The starting design is a nanobody that sits against an actinomycete Cys-tRNA(Pro) deacylase of the YbaK/EbsC family, mainly through its CDR1 loop.

Target sequence: MTDQQPSNPALDALAASGLDYRIVRHGRVNSLEEAAKARGVEPGRIVKSMVVKTGDTYGLVLVPGLRKISWPKFRAALGVNKAAMPQADEARELTGFERGTITPFGTKTKLPVIADSHIGPGEVSIGAGEHGVTALLDAQAMFDYLGARVIDVTDEE

Starting design: DVQLVESGGGLVQAGGSLRLSCAASGFAFFFKVMYWGRQAPGKGREWVSGISGSGNSTAYASSVKGRFTISRDNAKNTLYLQMNNLKPEDTALYYCVKVPKQDLDPSPLPPGDAYWGQGTQVTVSS

The predicted pose of the binder on its target:
Amino acid sequence: MTDQQPSNPALDALAASGLDYRIVRHGRVNSLEEAAKARGVEPGRIVKSMVVKTGDTYGLVLVPGLRKISWPKFRAALGVNKAAMPQADEARELTGFERGTITPFGTKTKLPVIADSHIGPGEVSIGAGEHGVTALLDAQAMFDYLGARVIDVTDEE
Amino acid sequence: DVQLVESGGGLVQAGGSLRLSCAASGFAFFFKVMYWGRQAPGKGREWVSGISGSGNSTAYASSVKGRFTISRDNAKNTLYLQMNNLKPEDTALYYCVKVPKQDLDPSPLPPGDAYWGQGTQVTVSS
């Protein structure tokens, strides 16, 4: 093992967090079902991290598989009139992660986190900054570490 | 439209306590680092305390550390400052502040794009 390999900032952040987690690495997957099989979890336990923008501020929303952001619920919960996902380039510049790899761990800019209340307790899978690299960890421990606000902000897909 | 409305100020004897509140609206409160600032008579505005959007991180000016506690209730979009062991030098107009910066300690408080409430007066008698 060489000491000179560049590190993944998400993996570095996870290692520094004190959380119990394990890393699952897998090849290309083309669906939520394939990802779930590769990670050994049910599809609804895959947590997607999505950058959201309202006004001149940004945050992350953690959304479980089989669900999508409900913009009406999101706007009501935050007391705002407008919200959307930013362009992919903007999200990448904020987080330091490419689309499909975004994670709340190790982002370039620290972002407040909203966790959808439908995630529920137990083990979840979350991205770790690279395609095919995921972390499995307890949802509540993750929320507590991130200071996440748990709110109902999704609808079924 | 951004609104910041402070309350809870008053006259108190030295050694006493007050709790300030700031009701916020017109922006995503949870997404913002929020601050308390103050302005004593004949002085400029100074930063007192800051708190991250989640409430997990806080910072304090050295003059108030250990005596003041900043907190927030994101369900009510409300910022708080618990002030204990008050001293006459704490006498000031206290402001809830929203700035573009996201540092917990923005000192000195930036001019320009800051939003300040109307303030709430705290007067500490000896």
């Amino acid at each position: 093992m060489t000491d000179q390999q560049p590190s993944n900032p998400a993996l570095d952040a996870l290692a520094a967090s004190g959380l119990d987690y394990r890393i699952v690495r897998h090849g290309r997957v083309n669906s939520l079902e394939e990802a779930a099989k590769a990670r050994g979890v049910e599809p609804g336990r895959i947590v997607k991290s999505m950058v959201v923008k309202t006004g001149d501020t940004y945050g992350l929303v953690l959304v479980p598989g089989l669900r999508k952001i409900s913009w009406p619920k999101f706007r009501a919960a935050l007391g705002v009139n407008k919200a959307a996902m930013p362009q992919a380039d903007e999200a990448r510049e904020l987080t330091g992660f490419e689309r499909g790899t975004i994670t709340p761990f190790g982002t370039k800019t620290k972002l407040p986190v909203i966790a959808d209340s439908h995630i529920g307790p137990g083990e979840v899978s979350i991205g770790a900054g690279e395609h095919g690299v995921t972390a499995l960890l307890d949802a509540q421990a993750m929320f507590d570490y991130l200071g996440a606000r748990v709110i109902d902000v999704t609808d079924e897909e | 439209d951004v609104q910041l409305v402070e309350s809870g100020g008053g006259l108190v004897q030295a050694g006493g306590s007050l709790r300030l509140s700031c009701a916020a609206s017109g922006f995503a409160f949870f997404f913002k680092v929020m601050y308390w600032g103050r302005q004593a008579p004949g002085k400029g505005r100074e930063w007192v305390s800051g708190i991250s959007g989640s409430g997990n991180s806080t910072a304090y000016a050295s003059s108030v550390k250990g005596r003041f506690t900043i907190s927030r209730d994101n369900a009510k979009n409300t910022l708080y400052l618990q002030m204990n062991n008050l001293k006459p030098e704490d006498t000031a107009l206290y402001y809830c502040v929203k700035v573009p910066k996201q540092d917990l300690d923005p000192s000195p408080l930036p001019p320009g794009d800051a939003y300040w409430g109307q303030g709430t007066q705290v007067t500490v008698s000896s």

Every structure and effect on binding described here is computed, not measured. Numbering is sequential along each chain, with no antibody scheme.

In CDR1, Phe31 lies among the target's strand residues Val52, Thr54, Thr57, Tyr58, Gly59 and Ile114, helical Phe74 and Leu78, and loop residue Pro112. The binder's Phe30 covers target Pro112, Val113, Ile114 and Arg149, while its Ala28 meets target Leu78 and its Lys32 target Thr57. Ser54 in CDR2 rests on target Gly147, and framework Asn74 makes a backbone hydrogen bond with target Arg149.

Consider swapping CDR1 phenylalanine 30 to isoleucine, phenylalanine 31 to serine and lysine 32 to arginine. Predicted affinity falls below that of the starting design, and no reliable pose emerges. Removing both rings plausibly leaves their largely hydrophobic site underfilled.

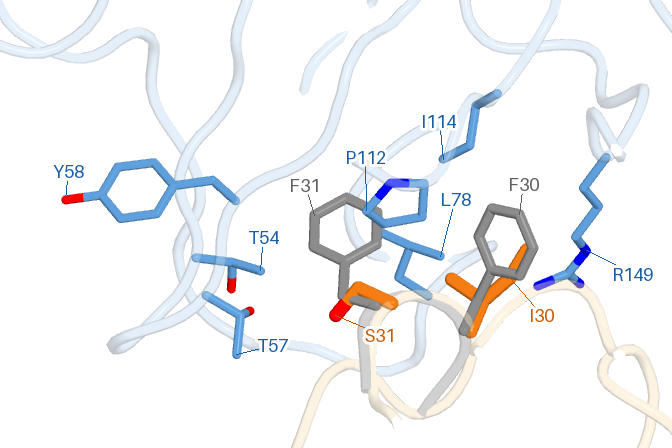
Phe31 to serine and Phe30 to isoleucine, overlaid on the earlier pose near target Tyr58, Leu78 and Ile114, with old side chains gray, new ones orange and target residues blue. The close-ups each come from a single predicted structure, whose polar contacts are dashed; the text counts only contacts that most of the models share.

Swapping CDR1 phenylalanine 27 to valine, alanine 28 to proline, phenylalanine 30 to leucine and phenylalanine 31 to tryptophan likely makes a looser binder. Its placement is uncertain. Phe27 only grazes target Leu78 and Val80, so the other swaps disturb more packing. All the replacements are hydrophobic, which suggests that shape also matters.

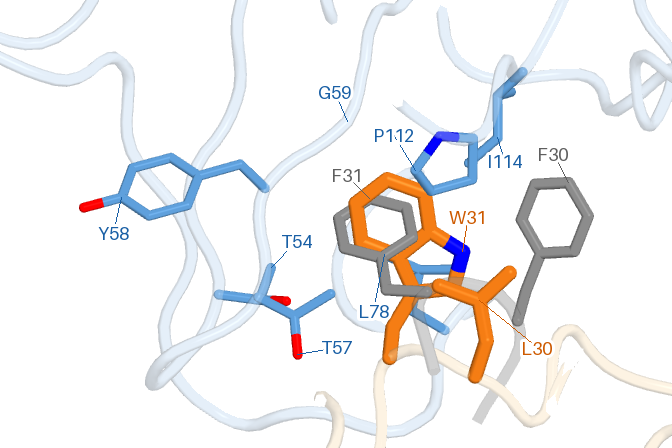
Phe31 to tryptophan and Phe30 to leucine, with target Tyr58, Leu78 and Ile114.

For CDR3 lysine 101 to serine and glycine 112 to glutamate, predicted binding holds steady. Neither position keeps a contact with the target before or after, and the starting design remains the running best.

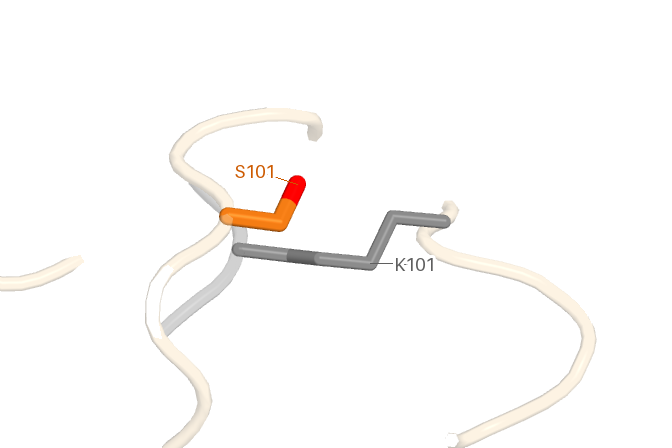
Lys101 to serine, with no target residue close enough to draw.

The binder is next altered by lysine 32 to serine in CDR1 and glycine 53 to serine in CDR2. Its modelled grip tightens greatly, and this variant becomes the running best. Ser32 only brushes target Thr57, while Ser53 gains packing against target Pro112. Gln102 in CDR3 now lies against target Thr57 and Tyr58, hydrogen bonding to the latter's backbone. Removing the long lysine may let CDR3 approach, although neither swap is tested alone.

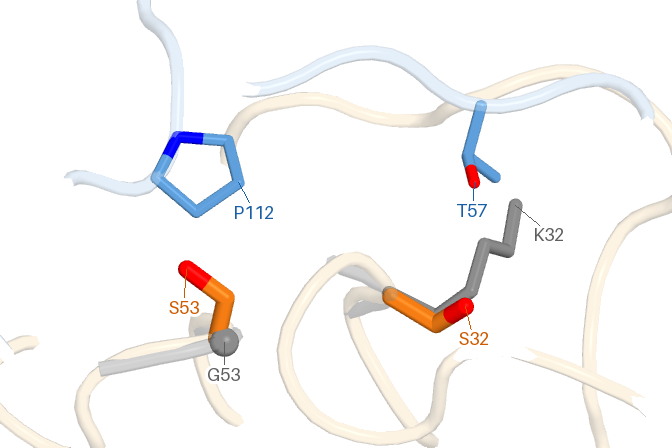
Lys32 to serine and Gly53 to serine, with target Thr57 and Pro112.

Swapping CDR2 serine 57 to threonine, with CDR3 lysine 101 to serine and glutamine 102 to tyrosine, is likely detrimental to binding. Tyr102 keeps the hydrogen bond but trades packing on target Thr57 and Tyr58 for Thr109, and the binder's Phe31 loses target Val52. The bulkier ring may shift the fit. Ser101 gives up a faint contact with target Asp56, while binder position 57 stays clear.

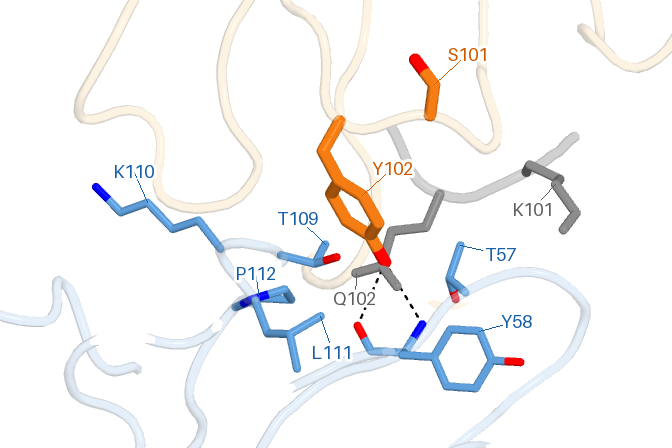
Gln102 to tyrosine and Lys101 to serine near target Thr57, Tyr58 and Thr109, with the old binder overlaid on the new pose.

With CDR1 phenylalanine 30 to histidine and serine 32 to glutamine, plus CDR2 serine 53 to tryptophan and asparagine 56 to arginine, the predicted interaction suffers badly. No convincing pose remains. Histidine is probably too polar for the patch around target Ile114, and tryptophan may crowd target Pro112.

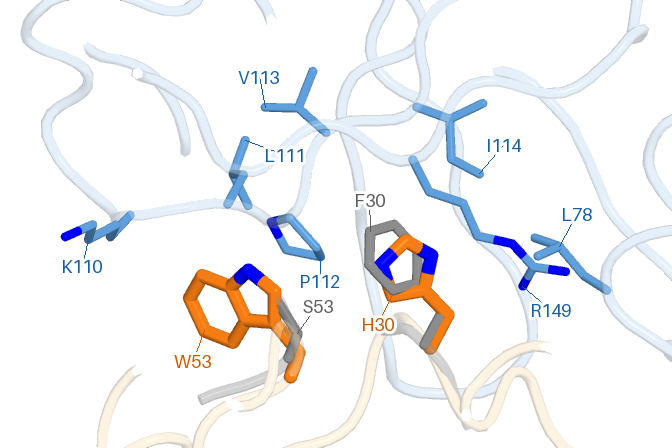
Phe30 to histidine and Ser53 to tryptophan, with target Pro112, Ile114 and Arg149.

Consider CDR1 alanine 28 to threonine and CDR3 glutamine 102 to leucine. Predicted affinity drops sharply, leaving the pose unresolved. Leucine lacks the side-chain amide that could hydrogen bond to target Tyr58, and branched threonine may fit poorly beside target Leu78.

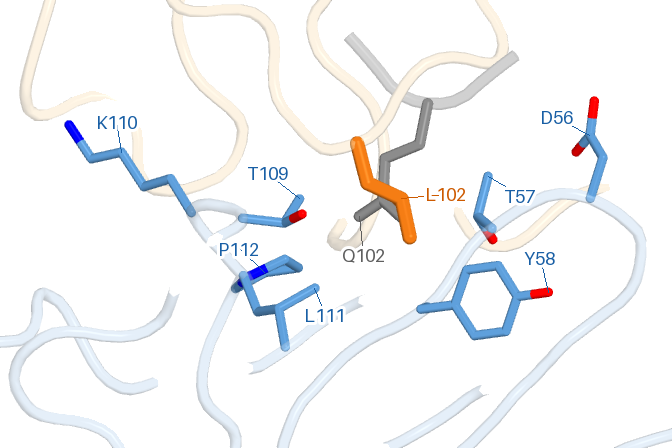
Gln102 to leucine, with target Thr57, Tyr58 and Thr109.

Swapping CDR1 phenylalanine 31 to tyrosine, CDR2 serine 53 to glycine, and CDR3 proline 100 to aspartate and leucine 104 to tyrosine likely makes a far looser binder. It has no dependable placement. Tyrosine could bury an unpaired hydroxyl in the hydrophobic site, glycine removes the side chain that meets target Pro112, and aspartate brings like charge near target Asp56.

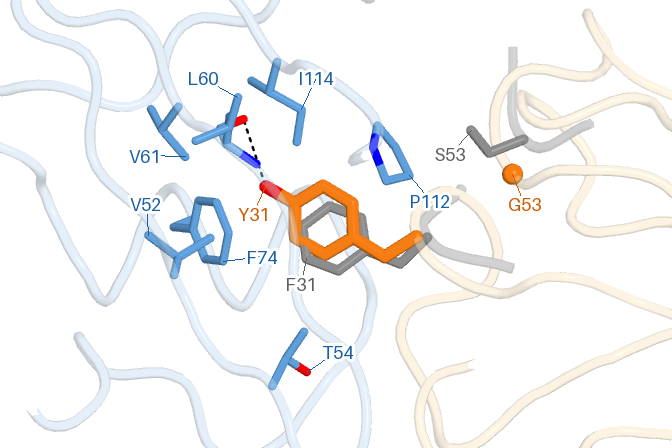
Phe31 to tyrosine and Ser53 to glycine, with target Val52, Phe74 and Pro112.

For CDR1 phenylalanine 31 to leucine, CDR2 serine 53 to tryptophan and serine 54 to glutamate, and CDR3 aspartate 105 to glutamate, predicted binding deteriorates greatly. The pose is again uncertain. Leucine may not fill the space that the flat ring occupies, while both serine replacements add bulk where the binder already meets target Pro112 and Gly147.

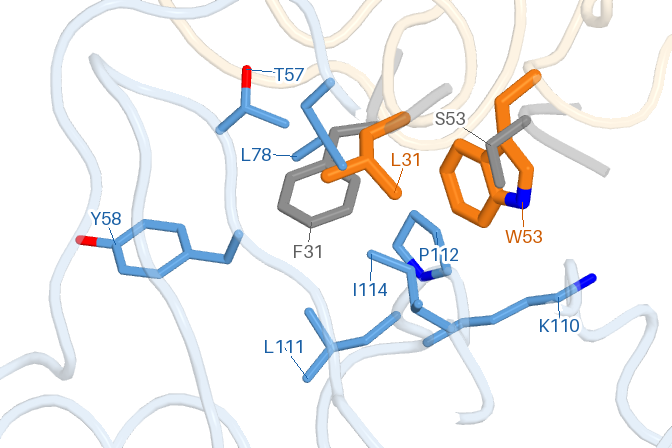
Phe31 to leucine and Ser53 to tryptophan, with target Tyr58, Leu78 and Pro112.

The binder is altered by CDR1 phenylalanine 27 to aspartate, alanine 28 to tyrosine and phenylalanine 31 to glutamate, plus CDR3 lysine 101 to arginine. Its modelled grip loosens greatly, with no settled pose. Burying a charge among target Phe74, Leu78 and Ile114 would be costly, and tyrosine may crowd the site's edge.

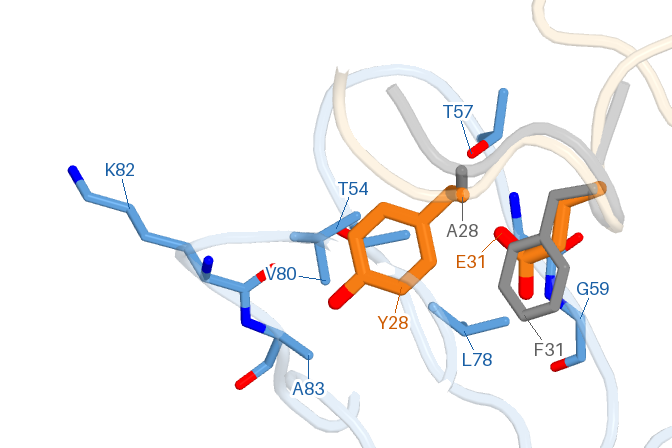
Phe31 to glutamate and Ala28 to tyrosine, overlaid on the earlier pose near target Thr54, Leu78 and Val80.

Swapping CDR2 serine 54 to lysine, with CDR3 proline 100 to isoleucine and aspartate 105 to serine, is likely very detrimental to binding. No trustworthy pose results. Serine cannot keep the salt bridge from Asp105 to target Lys110, lysine may be too long beside target Gly147, and losing proline may relax CDR3.

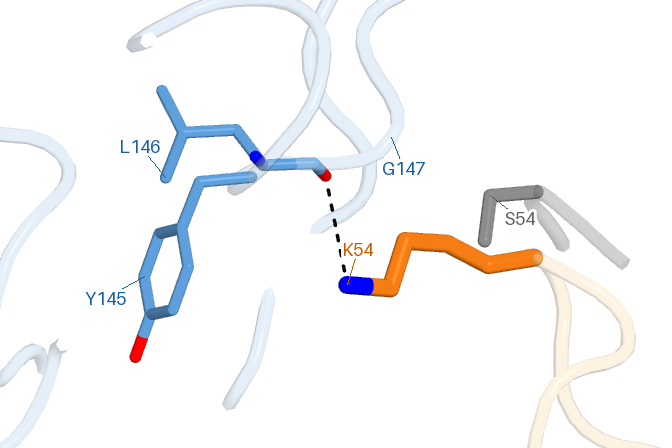
Ser54 to lysine, with target Tyr145, Leu146 and Gly147.

With CDR3 lysine 98 to alanine, proline 100 to phenylalanine and aspartate 105 to asparagine, the predicted interaction suffers. The salt bridges from binder Lys98 to target Asp56 and from binder Asp105 to target Lys110 both disappear. Phe100 only skims target Asp56 and Thr57, apparently offering little in return.

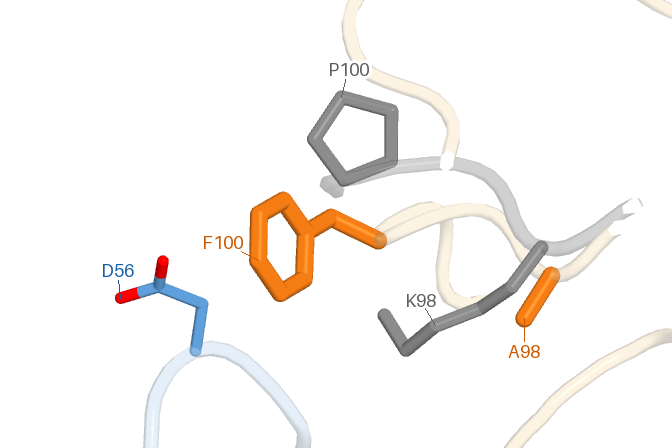
Pro100 to phenylalanine and Lys98 to alanine, with target Asp56.

Consider CDR1 phenylalanine 31 to serine and serine 32 to proline, CDR2 serine 54 to alanine, and CDR3 leucine 104 to methionine. Predicted affinity is much lower, and the binder cannot be placed reliably. Losing the central ring is a plausible cause, though proline may also distort CDR1 and methionine may disturb packing against target Thr109 and Lys110.

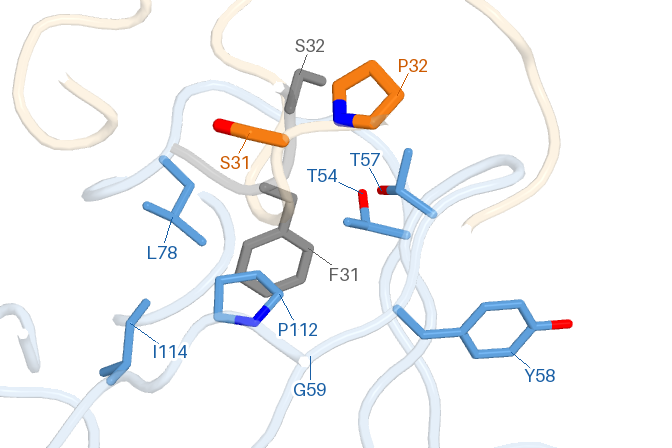
Phe31 to serine and Ser32 to proline, with target Thr57, Tyr58 and Leu78.

Swapping CDR2 serine 54 to asparagine and asparagine 56 to tryptophan, with CDR3 aspartate 103 to glutamate and proline 111 to isoleucine, likely makes a tighter binder. All are carried into the new running best. Where binder Asn56 grazes target Asp144 and Gly147, Trp56 spreads across target Tyr145, Leu146 and Gly147 at the end of a helix. Its broad ring probably supplies the gain, since Asn54 touches only lightly and the CDR3 swaps make no lasting contact. The salt bridge from binder Asp105 is lost, so it appears dispensable.

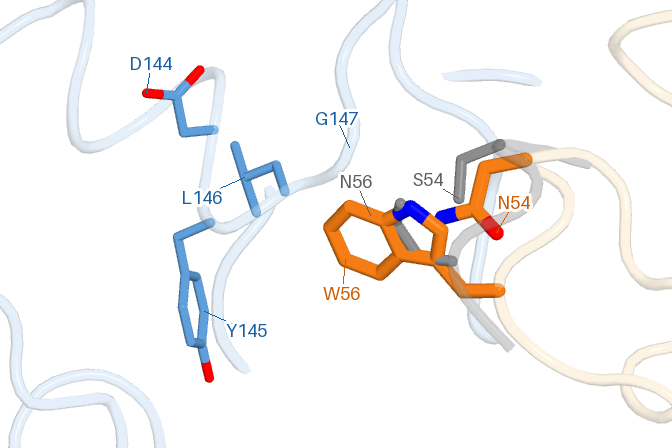
Asn56 to tryptophan and Ser54 to asparagine, with target Tyr145, Leu146 and Gly147.

For CDR2 serine 52 to aspartate and serine 53 to glutamine, with CDR3 aspartate 105 to isoleucine, predicted binding improves, giving a new running best. Binder position 52, previously out of contact, now forms a salt bridge with target Lys110. Gln53 keeps the packing on target Pro112, and Ile105 stays clear. The new charge pair may outweigh the loss of contacts from binder Gln102 to target Tyr58 and from binder Leu104 to target Thr109.

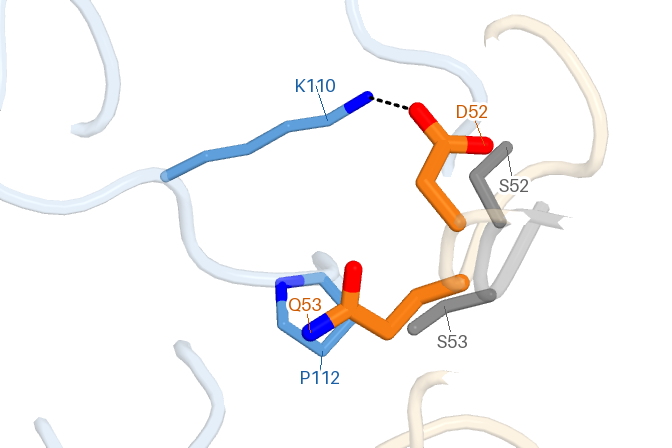
Ser53 to glutamine and Ser52 to aspartate, with target Lys110 and Pro112.

The binder is altered by CDR1 serine 32 to alanine and CDR2 asparagine 54 to serine. Its modelled grip loosens greatly. Ala32 leaves target Thr57, Ser54 no longer brushes target Leu146 and Gly147, and binder Trp56 loses Leu146 too. Binder Gln102 regains its hydrogen bond to target Tyr58 and meets Thr109. These modest shifts do not readily explain so large a drop, and earlier designs tolerate Ser54.

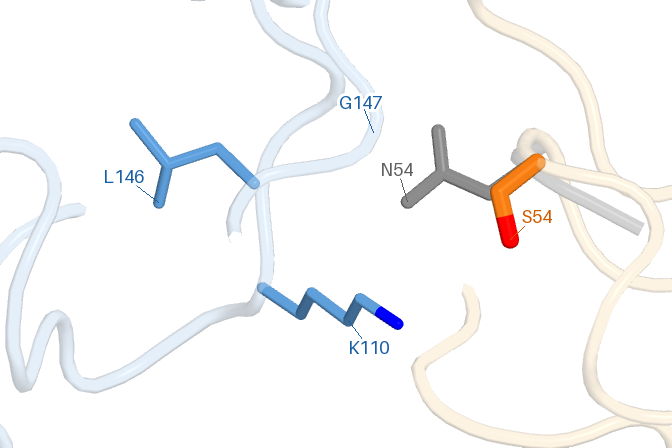
Asn54 to serine, with target Lys110, Leu146 and Gly147.

Swapping CDR1 glycine 26 to tyrosine and alanine 28 to aspartate is likely very detrimental to binding. No clear pose survives. Aspartate would press a charge against target Leu78, and tyrosine adds bulk where glycine just reaches target Gly79.

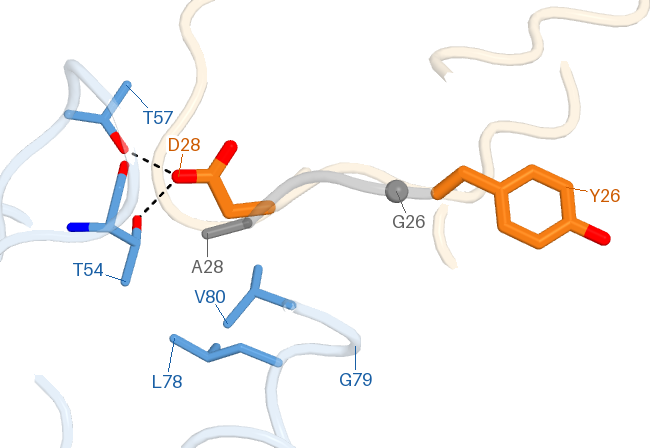
Ala28 to aspartate and Gly26 to tyrosine, with target Leu78, Gly79 and Val80.

The best design overall carries Ser32, Asp52, Gln53, Asn54, Trp56, Glu103, Ile105 and Ile111. It is predicted to bind far better than the starting design, with a confidently modelled interface.

Final design: DVQLVESGGGLVQAGGSLRLSCAASGFAFFFSVMYWGRQAPGKGREWVSGIDQNGWSTAYASSVKGRFTISRDNAKNTLYLQMNNLKPEDTALYYCVKVPKQELIPSPLPIGDAYWGQGTQVTVSS

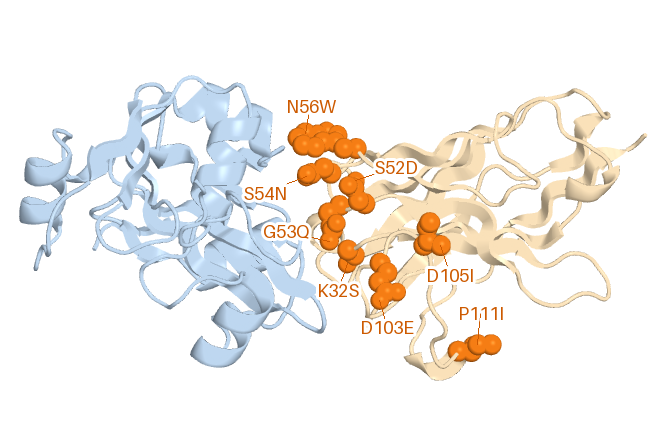
The whole final complex, with the target pale blue, the binder pale orange and side chains that differ from the start as orange spheres.

For this target, the predictions favor phenylalanines at binder positions 30 and 31, covering the hydrophobic site around target Phe74, Leu78, Pro112 and Ile114, with a small alanine at 28 beside them. Every variant that replaces one of these fares worse, although always alongside other swaps. In CDR2 they favor a large aromatic at 56 over target Tyr145 to Gly147, serine or glutamine at 53 against target Pro112, and an acid at 52 facing target Lys110. Binder Lys98 and Pro100 suit target Asp56, framework Asn74 holds target Arg149, and Ser32 and Asn54 are best kept together. The predictions argue against charge or added bulk in the hydrophobic CDR1 contacts, tryptophan at 53, and long charged side chains at 54.